The starting design is an antibody Fv, a paired heavy and light variable domain, set against a transcriptional regulator from Pseudomonas. All structures and binding outcomes here are computed predictions, and none comes from an assay.

Target: MSTPLIVNSRQAFQANVIAGASANWMLHPGIQFRVQEEAQAQGIALRLEPQAVSRSQLYRALELRFERPQDFACCYLFLDPERALVIWQALPPNPDSAVLESLETAALSLAGLECLAPAPSSAIVRPCT

Starting design: VH: QVQLQESGPGLVKPSETLSLTCTVSGGSIRNRVLTWIRQPPGKGLEWIGYILFFGFTYYNPSLKSRVTISVDTSKSQFSLKLSSVTAADTAVYYCATDLDTDSLLDFYLDVWGHGTTVTVSS VL: DIQMTQSPSSVSASVGDRVTITCRASQGKKIPVAWYQQKPGKAPKLLIYATNNLQSGVPSRFSGSGSGTDFTLTISSLQPEDFATYYCQQIYSPPFTFGQGTKVEIK

Predicted starting complex, target first:
Amino acid sequence: MSTPLIVNSRQAFQANVIAGASANWMLHPGIQFRVQEEAQAQGIALRLEPQAVSRSQLYRALELRFERPQDFACCYLFLDPERALVIWQALPPNPDSAVLESLETAALSLAGLECLAPAPSSAIVRPCT
Amino acid sequence: QVQLQESGPGLVKPSETLSLTCTVSGGSIRNRVLTWIRQPPGKGLEWIGYILFFGFTYYNPSLKSRVTISVDTSKSQFSLKLSSVTAADTAVYYCATDLDTDSLLDFYLDVWGHGTTVTVSS
Amino acid sequence: DIQMTQSPSSVSASVGDRVTITCRASQGKKIPVAWYQQKPGKAPKLLIYATNNLQSGVPSRFSGSGSGTDFTLTISSLQPEDFATYYCQQIYSPPFTFGQGTKVEIK
């Protein structure tokens, strides 16, 4: 039994995900990316603690997910038992850095948190479909 | 302060469609859970369903085949249609919504309209 | 669907009495429950949210608690204005069902 590794960079997070390891990337107090299993599938979750998300951000995320399914079809939104907002996406097999960056960008865009992303290694955003 | 008021015909014939409107004033219809509830004479409260301002709905399965809830954000109104009514649909109909809470997505009904009585009769 | 079974159906009590109303969920754990007060001819008023949180403007004599599938509304010292019917509601899984109500009558 091991404690999840807390990392402070995109590169460290992606390296652990590619290696099949569990990691938590703390972007901001109360805002993190982590590896999370849902419905027996491994995925990446953007998790916003209740104090880190406004009511307007929650409803905006729900609205975007509902109105723009082509852009966000593989994003699953829910509140966890601690009332944190989770934006979860299933990991494809053998993910690389470009795929992971695309998933991270989609989650941040849905949450309205693009400003927290480090500069991308490429400008390409891969839509979920 | 957010206020709600139901409006619509008080008498509806059997087999016809009951149609009610709730007008939201003193605040925004956006970013809240917009709910319909009814109460038959001398009986308890029955949850009908809700709508979010962008069109997402959830209906009580017991009524789902007959219920439509819609929203018009430009008029600050949301509405209830209940088709194929019978005497069992005679009730006071309430609209209700959440107000300001610590919770991000709330189904607690903090603000209620005054209710409107609908009678289904020949 | 989660059914909420409320008891008693009615209670008569004197001013100053402690009144306890119970509500039982048919299934689930850690179900958030709301409690409402309804006076004749009026819309319900929210008293308690998330099982045990007192809504703003509600007198402190009202309290809520929950254990397993059992939930309680307590009025610690009944006042004349507390004559009303009380409803519980589960806020866990839609349809967000209500209990059938408890009528509180002041002797």

Residues are numbered sequentially along each chain, not by an antibody scheme. At the start, heavy L52, F53, F54 and F56 of CDR-H2 spread across target Y59, L62, E63 and F66. Heavy D98 forms a salt bridge with target R55, which also hydrogen-bonds to the backbone of heavy N31. Heavy L104 and L105 of CDR-H3 rest on target V53 and Y59 respectively. Each trial alters the template, meaning the best design so far.

## Trial 1

Problem: Does heavy N31→M + D106→W reduce the predicted affinity?

Solution: Yes, it does, and the template stays. Heavy N31 touches target R55 and Y59, while heavy D106 only grazes target R83. The variant has no reliable pose. Two larger, hydrophobic side chains may fit poorly beside these arginines, but neither change can be blamed alone.

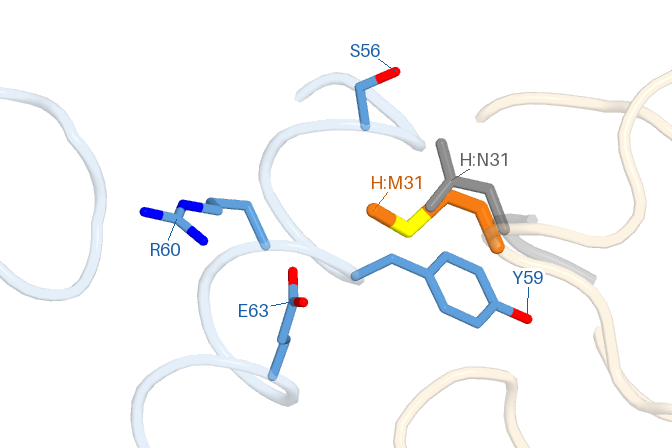
Heavy N31→M is overlaid on the earlier pose, with the old side chain gray, the new one orange, and target S56, Y59, R60 and E63 blue. Here and below, any dashes link polar atoms that lie close in one sampled model; some don't hold up in repeat predictions, and the text doesn't count them.

## Trial 2

Problem: Summarise the predicted binding consequence of heavy Y58→N.

Solution: Binding is predicted to be enhanced, and the variant becomes the template. Neither side chain at this CDR-H2 position holds a lasting contact with the target, so the contacts do not explain the gain.

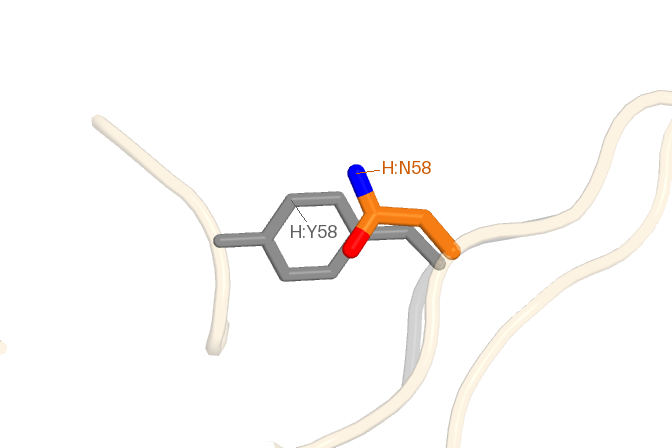
Heavy Y58→N is shown with no target residue near enough to draw.

## Trial 3

Problem: Does heavy L105→E + heavy F107→W + light P32→N + light P94→A outperform the template in modelled binding?

Solution: Yes, it does, and all four changes are carried forward. The pose shifts. Heavy E105 lies against target P50 and Q51, whereas the leucine lay on target Y59. Heavy W107 reaches target L79 and R83, and light A94 meets target P81 with a backbone-to-backbone hydrogen bond; neither predecessor had a stable contact. Alanine supplies a backbone NH that proline lacks, which may permit that bond. Light N32 stays clear of the target.

Elsewhere, heavy F53 and F54 leave target E63, heavy F56 finds target F78 and L79, and the heavy T101 backbone bonds to target R55. The credit belongs to the set as a whole.

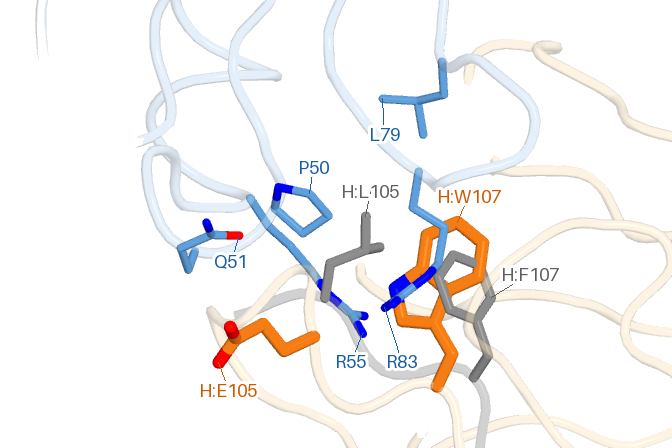
Heavy L105→E + F107→W is shown near target P50, Q51, R55, L79 and R83, with the old binder overlaid on the new pose.

## Trial 4

Problem: If you try heavy F56→I, what modelled outcome would you anticipate?

Solution: An improvement, which gives a new template. The phenylalanine touches target F78 and L79, while the isoleucine settles among target L58, L62 and L79. Heavy N58 also gains a hydrogen bond to the target L79 backbone. A compact, branched side chain probably fits this leucine cluster better than a flat ring.

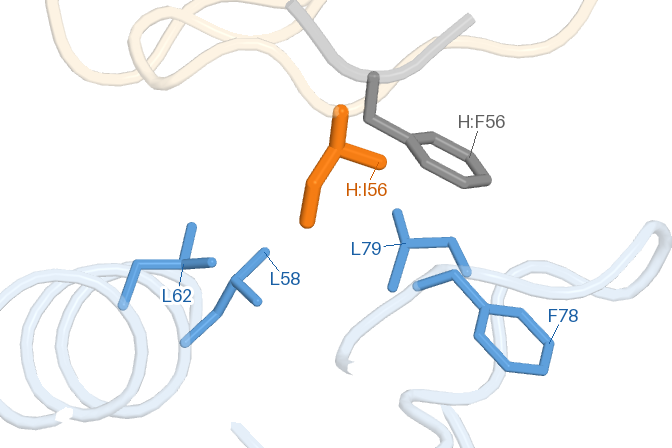
Heavy F56→I is shown with target L58, L62, F78 and L79.

## Trial 5

Problem: Is heavy N58→K expected to weaken binding?

Solution: Yes, it is, so asparagine stays. Both residues hydrogen-bond to the target L79 backbone, so the contacts leave the decline unexplained. Since asparagine also beats tyrosine here, the position may prefer a small, neutral polar group.

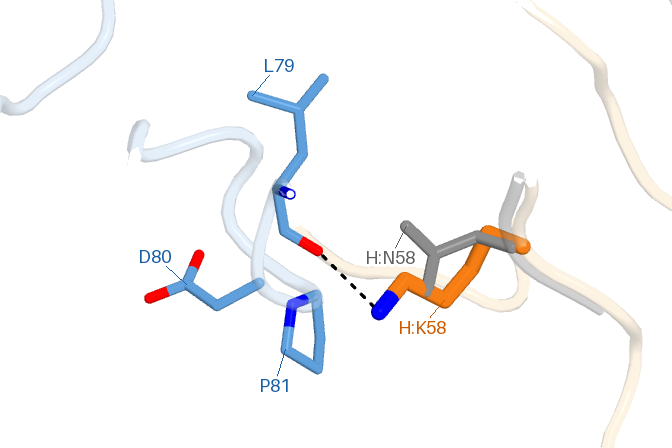
Heavy N58→K is shown with target L79, D80 and P81.

## Trial 6

Problem: What is the predicted consequence of heavy L52→R + heavy D102→E + heavy E105→R + light F96→V?

Solution: Greatly reduced binding is predicted, and the set is dropped. In the template, heavy L52 brushes target L58, Y59 and L79, and heavy D102 hydrogen-bonds to target R55 and S56. Heavy E105 contacts target P50, Q51 and R83, and light F96 leans on that same arginine. The variant cannot be placed with confidence. Adding positive charge to a site holding target R55 and R83 is a plausible cause, though no change is isolated.

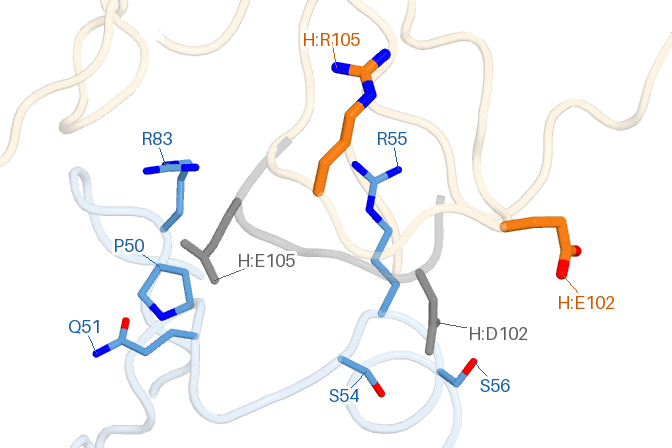
Heavy D102→E + E105→R is overlaid on the earlier pose near target P50, Q51, S54, R55, S56 and R83.

## Trial 7

Problem: Is heavy Y50→L + D98→Y + D102→P + L104→V predicted to outperform the template?

Solution: No, it falls far behind and is discarded. Heavy Y50 only skims target L79, but heavy D98 holds the salt bridge to target R55, heavy D102 bonds to target R55 and S56, and heavy L104 covers target P50 and V53 through R55. No dependable pose emerges. Tyrosine removes a charge, proline a backbone NH and valine some reach, and any of these losses could matter.

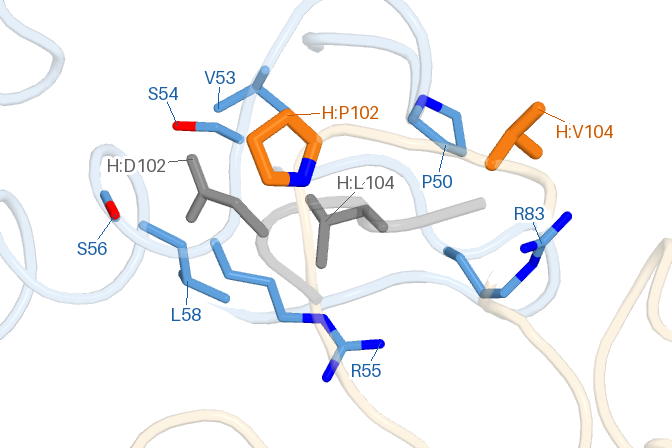
Heavy L104→V + D102→P is overlaid on the earlier pose near target P50, V53, S54, R55, S56, L58 and R83.

## Trial 8

Problem: What would you anticipate for modelled binding from heavy L52→N + heavy L104→S + heavy E105→Q + light I91→Q?

Solution: A steep decline, so the template stands. In it, heavy L104, heavy E105 and light I91 all offer backbone hydrogen bonds to target R83, and heavy L52 sits at the edge of target L58, Y59 and L79. The variant's placement is uncertain. Turning three hydrophobic residues polar while removing a negative charge may undermine the interface, but their shares cannot be separated.

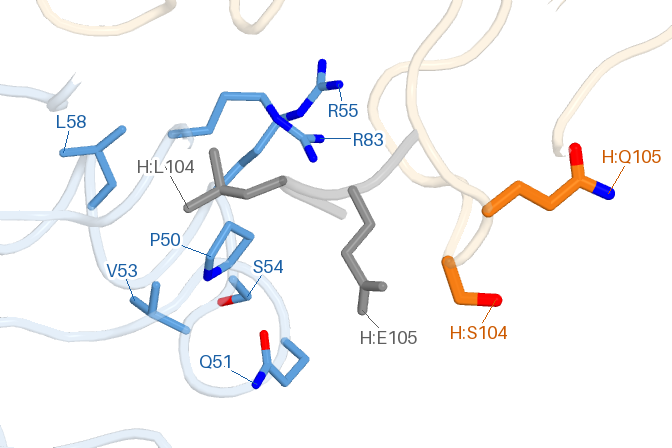
Heavy L104→S + E105→Q is overlaid on the earlier pose near target P50, Q51, V53, S54, R55, L58 and R83.

## Trial 9

Problem: Does heavy W107→Y lower the computed affinity?

Solution: Yes, it does, and tryptophan is retained. Its double ring spans target L79 and R83, whereas tyrosine keeps only the arginine. New contacts elsewhere, including heavy Y50 against target R83, do not compensate. The broader ring seems to be needed to reach the leucine.

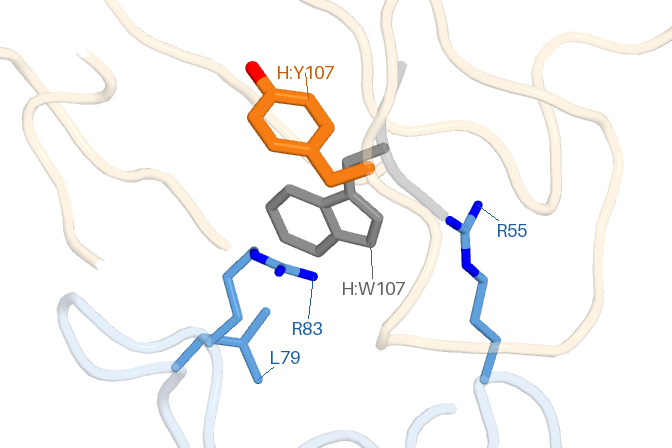
Heavy W107→Y is shown with target R55, L79 and R83.

## Trial 10

Problem: Summarise the predicted effect of light F96→L.

Solution: Stronger binding is predicted, and this becomes the template. The CDR-L3 phenylalanine rests on target R83, while leucine has no persistent target contact. Meanwhile, heavy N31 and F53 close in on target R55, and heavy F53 also reaches target L58. Any benefit therefore appears indirect, perhaps from a small resettling of the Fv.

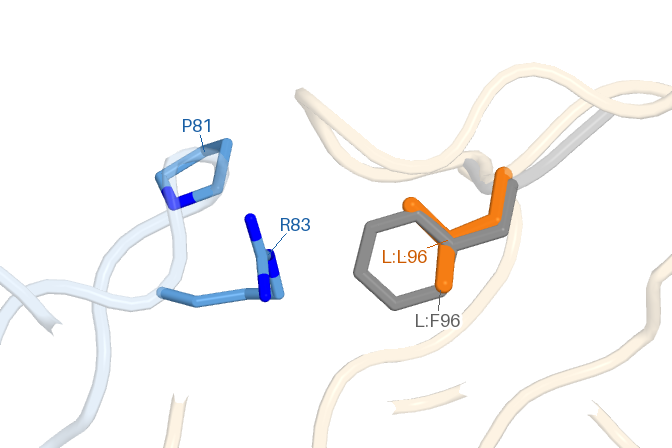
Light F96→L is shown with target P81 and R83.

## Trial 11

Problem: Does heavy G55→E + L104→M beat the template in predicted binding?

Solution: Yes, it does, and both changes are kept. Heavy M104 preserves the leucine's contacts with target P50, V53, S54, R55 and R83, and extends to target L58 and L79. Heavy E55 grazes target L62, where glycine had no stable contact, and heavy Y50 now rests on target L79. The longer, flexible methionine offers the likelier explanation, although it is not tested alone.

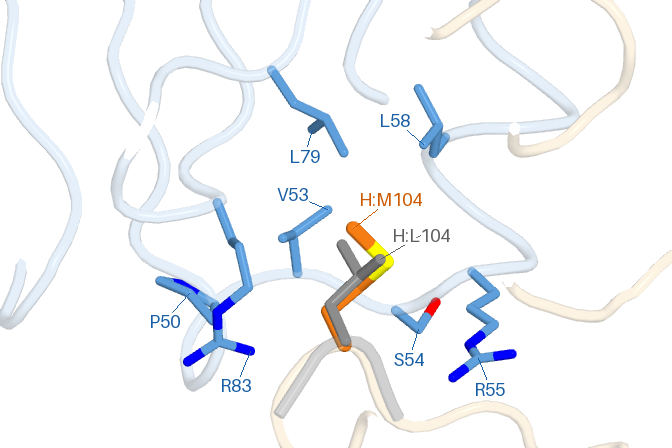
Heavy L104→M is shown with target P50, V53, S54, R55, L58, L79 and R83.

## Trial 12

Problem: If you try heavy F53→N, how would you expect modelled binding to respond?

Solution: With a decline, so the change is set aside. Phenylalanine covers target R55, L58, Y59 and L62, while asparagine reaches only the last two. Heavy R30 also loses its packing against target Y59, and heavy T101 its bond to target R55. This helical face apparently favors a broad hydrophobic side chain.

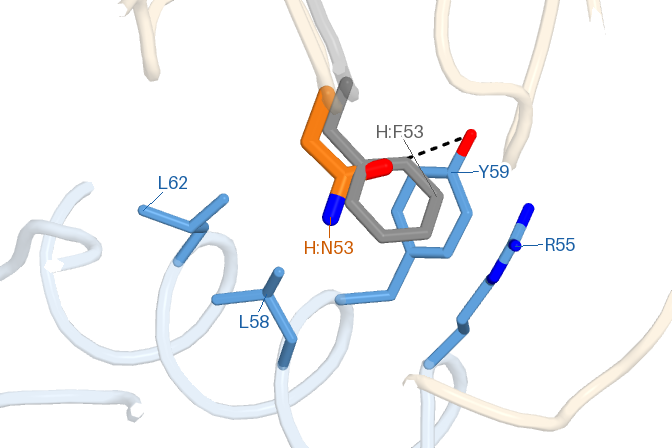
Heavy F53→N is shown with target R55, L58, Y59 and L62.

## Trial 13

Problem: Does heavy D98→G reduce the predicted affinity?

Solution: Yes, severely, and aspartate stays. Glycine removes the salt bridge to target R55, and no trustworthy pose remains. This lone change suggests that the charge pair anchors the interface, though glycine may also loosen CDR-H3. Loss of the same aspartate could account for trial 7.

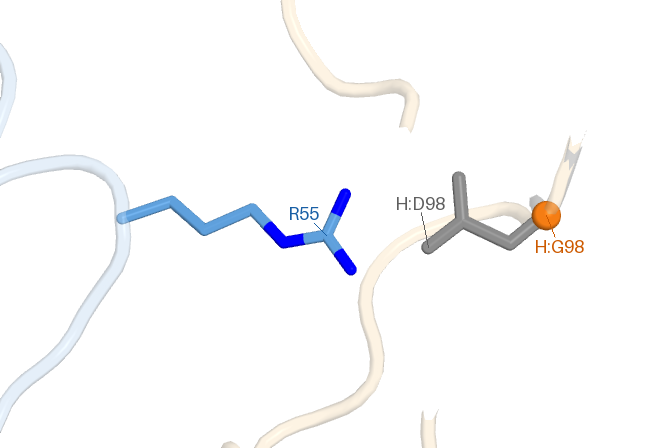
Heavy D98→G is overlaid on the earlier pose beside target R55.

## Trial 14

Problem: What binding consequence is predicted for heavy D102→T?

Solution: Reduced binding is predicted, leaving the template unchanged. Threonine keeps the backbone-to-backbone bond with target R55 but loses the aspartate's hydrogen bonds to the side chain and backbone of target S56. A carboxylate probably suits this spot near the start of a helix, where backbone NH groups are exposed.

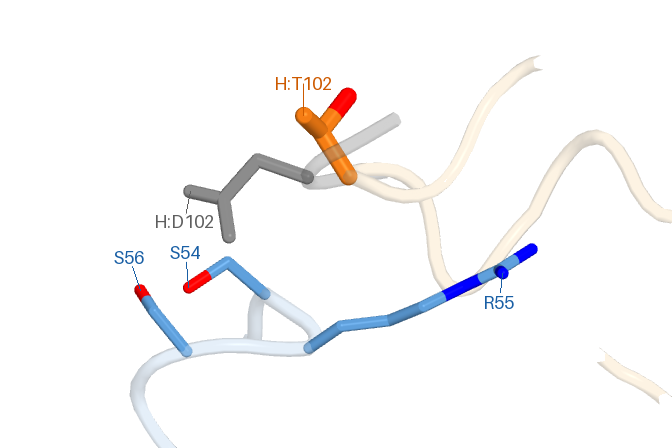
Heavy D102→T is shown with target S54, R55 and S56.

## Trial 15

Problem: Is heavy F53→N + light S93→K expected to outperform the template?

Solution: No, it underperforms, and neither change is kept. Light K93 lies against target P81 and E82, which serine hardly reaches. Heavy N53, however, retains only target L62 from the ring's footprint. Trial 12 shows that the asparagine is costly alone, so the lysine's own worth remains unclear.

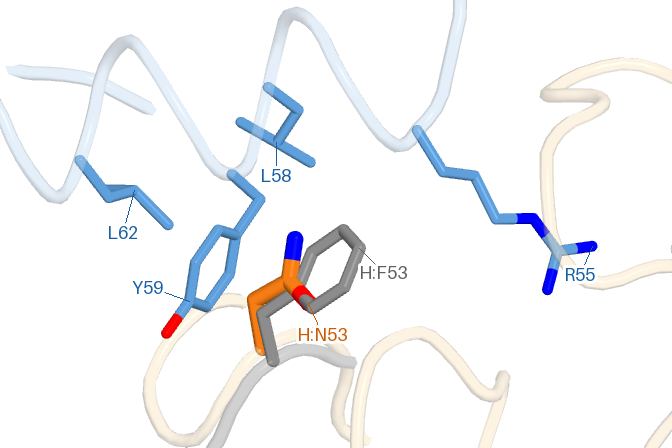
Heavy F53→N is shown in this variant with target R55, L58, Y59 and L62.

## Trial 16

Problem: What modelled outcome would you anticipate from heavy I29→M?

Solution: Essentially no change, and the template stays. Neither residue at this CDR-H1 position engages the target consistently, so exchanging one hydrophobic side chain for another plausibly matters little.

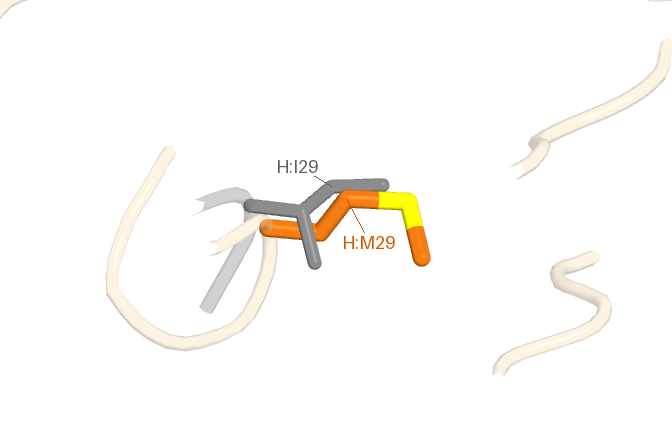
Heavy I29→M is shown with no target residue within drawing range.

## Trial 17

Problem: Does light L96→F weaken predicted binding?

Solution: No, it leaves it about the same, and leucine is retained. Phenylalanine regains its contact with target R83 to no clear benefit. Because this reverses trial 10 without a matching loss, leucine's advantage may be small or may depend on the surrounding sequence.

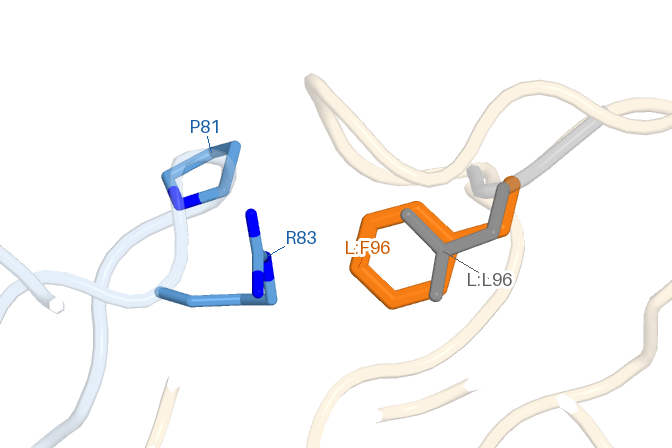
Light L96→F is shown with target P81 and R83.

## The final design

The best design overall comes from trial 11. It carries heavy G55→E + F56→I + Y58→N + L104→M + L105→E + F107→W and light P32→N + P94→A + F96→L. Its predicted binding is far better than that of the start, and its interface is modelled with confidence.

Final design: VH: QVQLQESGPGLVKPSETLSLTCTVSGGSIRNRVLTWIRQPPGKGLEWIGYILFFEITNYNPSLKSRVTISVDTSKSQFSLKLSSVTAADTAVYYCATDLDTDSMEDWYLDVWGHGTTVTVSS VL: DIQMTQSPSSVSASVGDRVTITCRASQGKKINVAWYQQKPGKAPKLLIYATNNLQSGVPSRFSGSGSGTDFTLTISSLQPEDFATYYCQQIYSAPLTFGQGTKVEIK

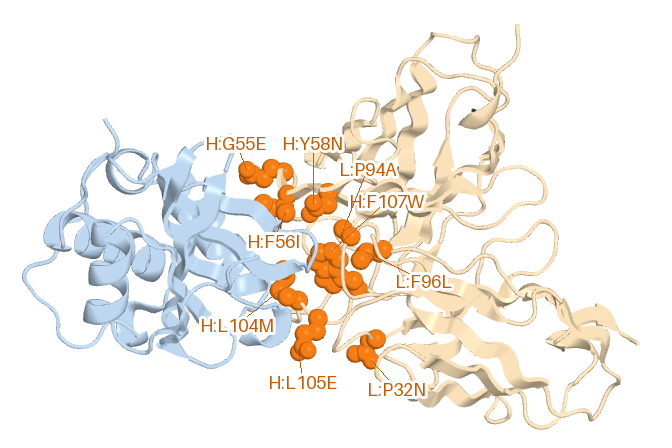
The whole final complex shows the target in pale blue, the binder in pale orange, and side chains that differ from the start as orange spheres.

The predictions favor a binder that surrounds target R55, with an aspartate at heavy 98 for the salt bridge and backbone hydrogen bonds from heavy 31 and 101 to 103. A second aspartate at heavy 102 serves target S56. Target R83 takes backbone bonds from heavy 104, heavy 105 and light 91, while the backbone of light A94 pairs with target P81.

Over target L58, Y59, L62 and L79, the predictions favor well-fitted hydrophobic side chains: phenylalanine at heavy 53, isoleucine at heavy 56, tryptophan at heavy 107 and probably methionine at heavy 104. Asparagine suits heavy 58, beside the target L79 backbone. They disfavor removing either aspartate, shrinking the rings at heavy 53 or 107, and placing lysine at heavy 58. More tentatively, since the evidence comes from combined changes, they also disfavor adding arginines near the target's own or making the hydrophobic contact residues polar.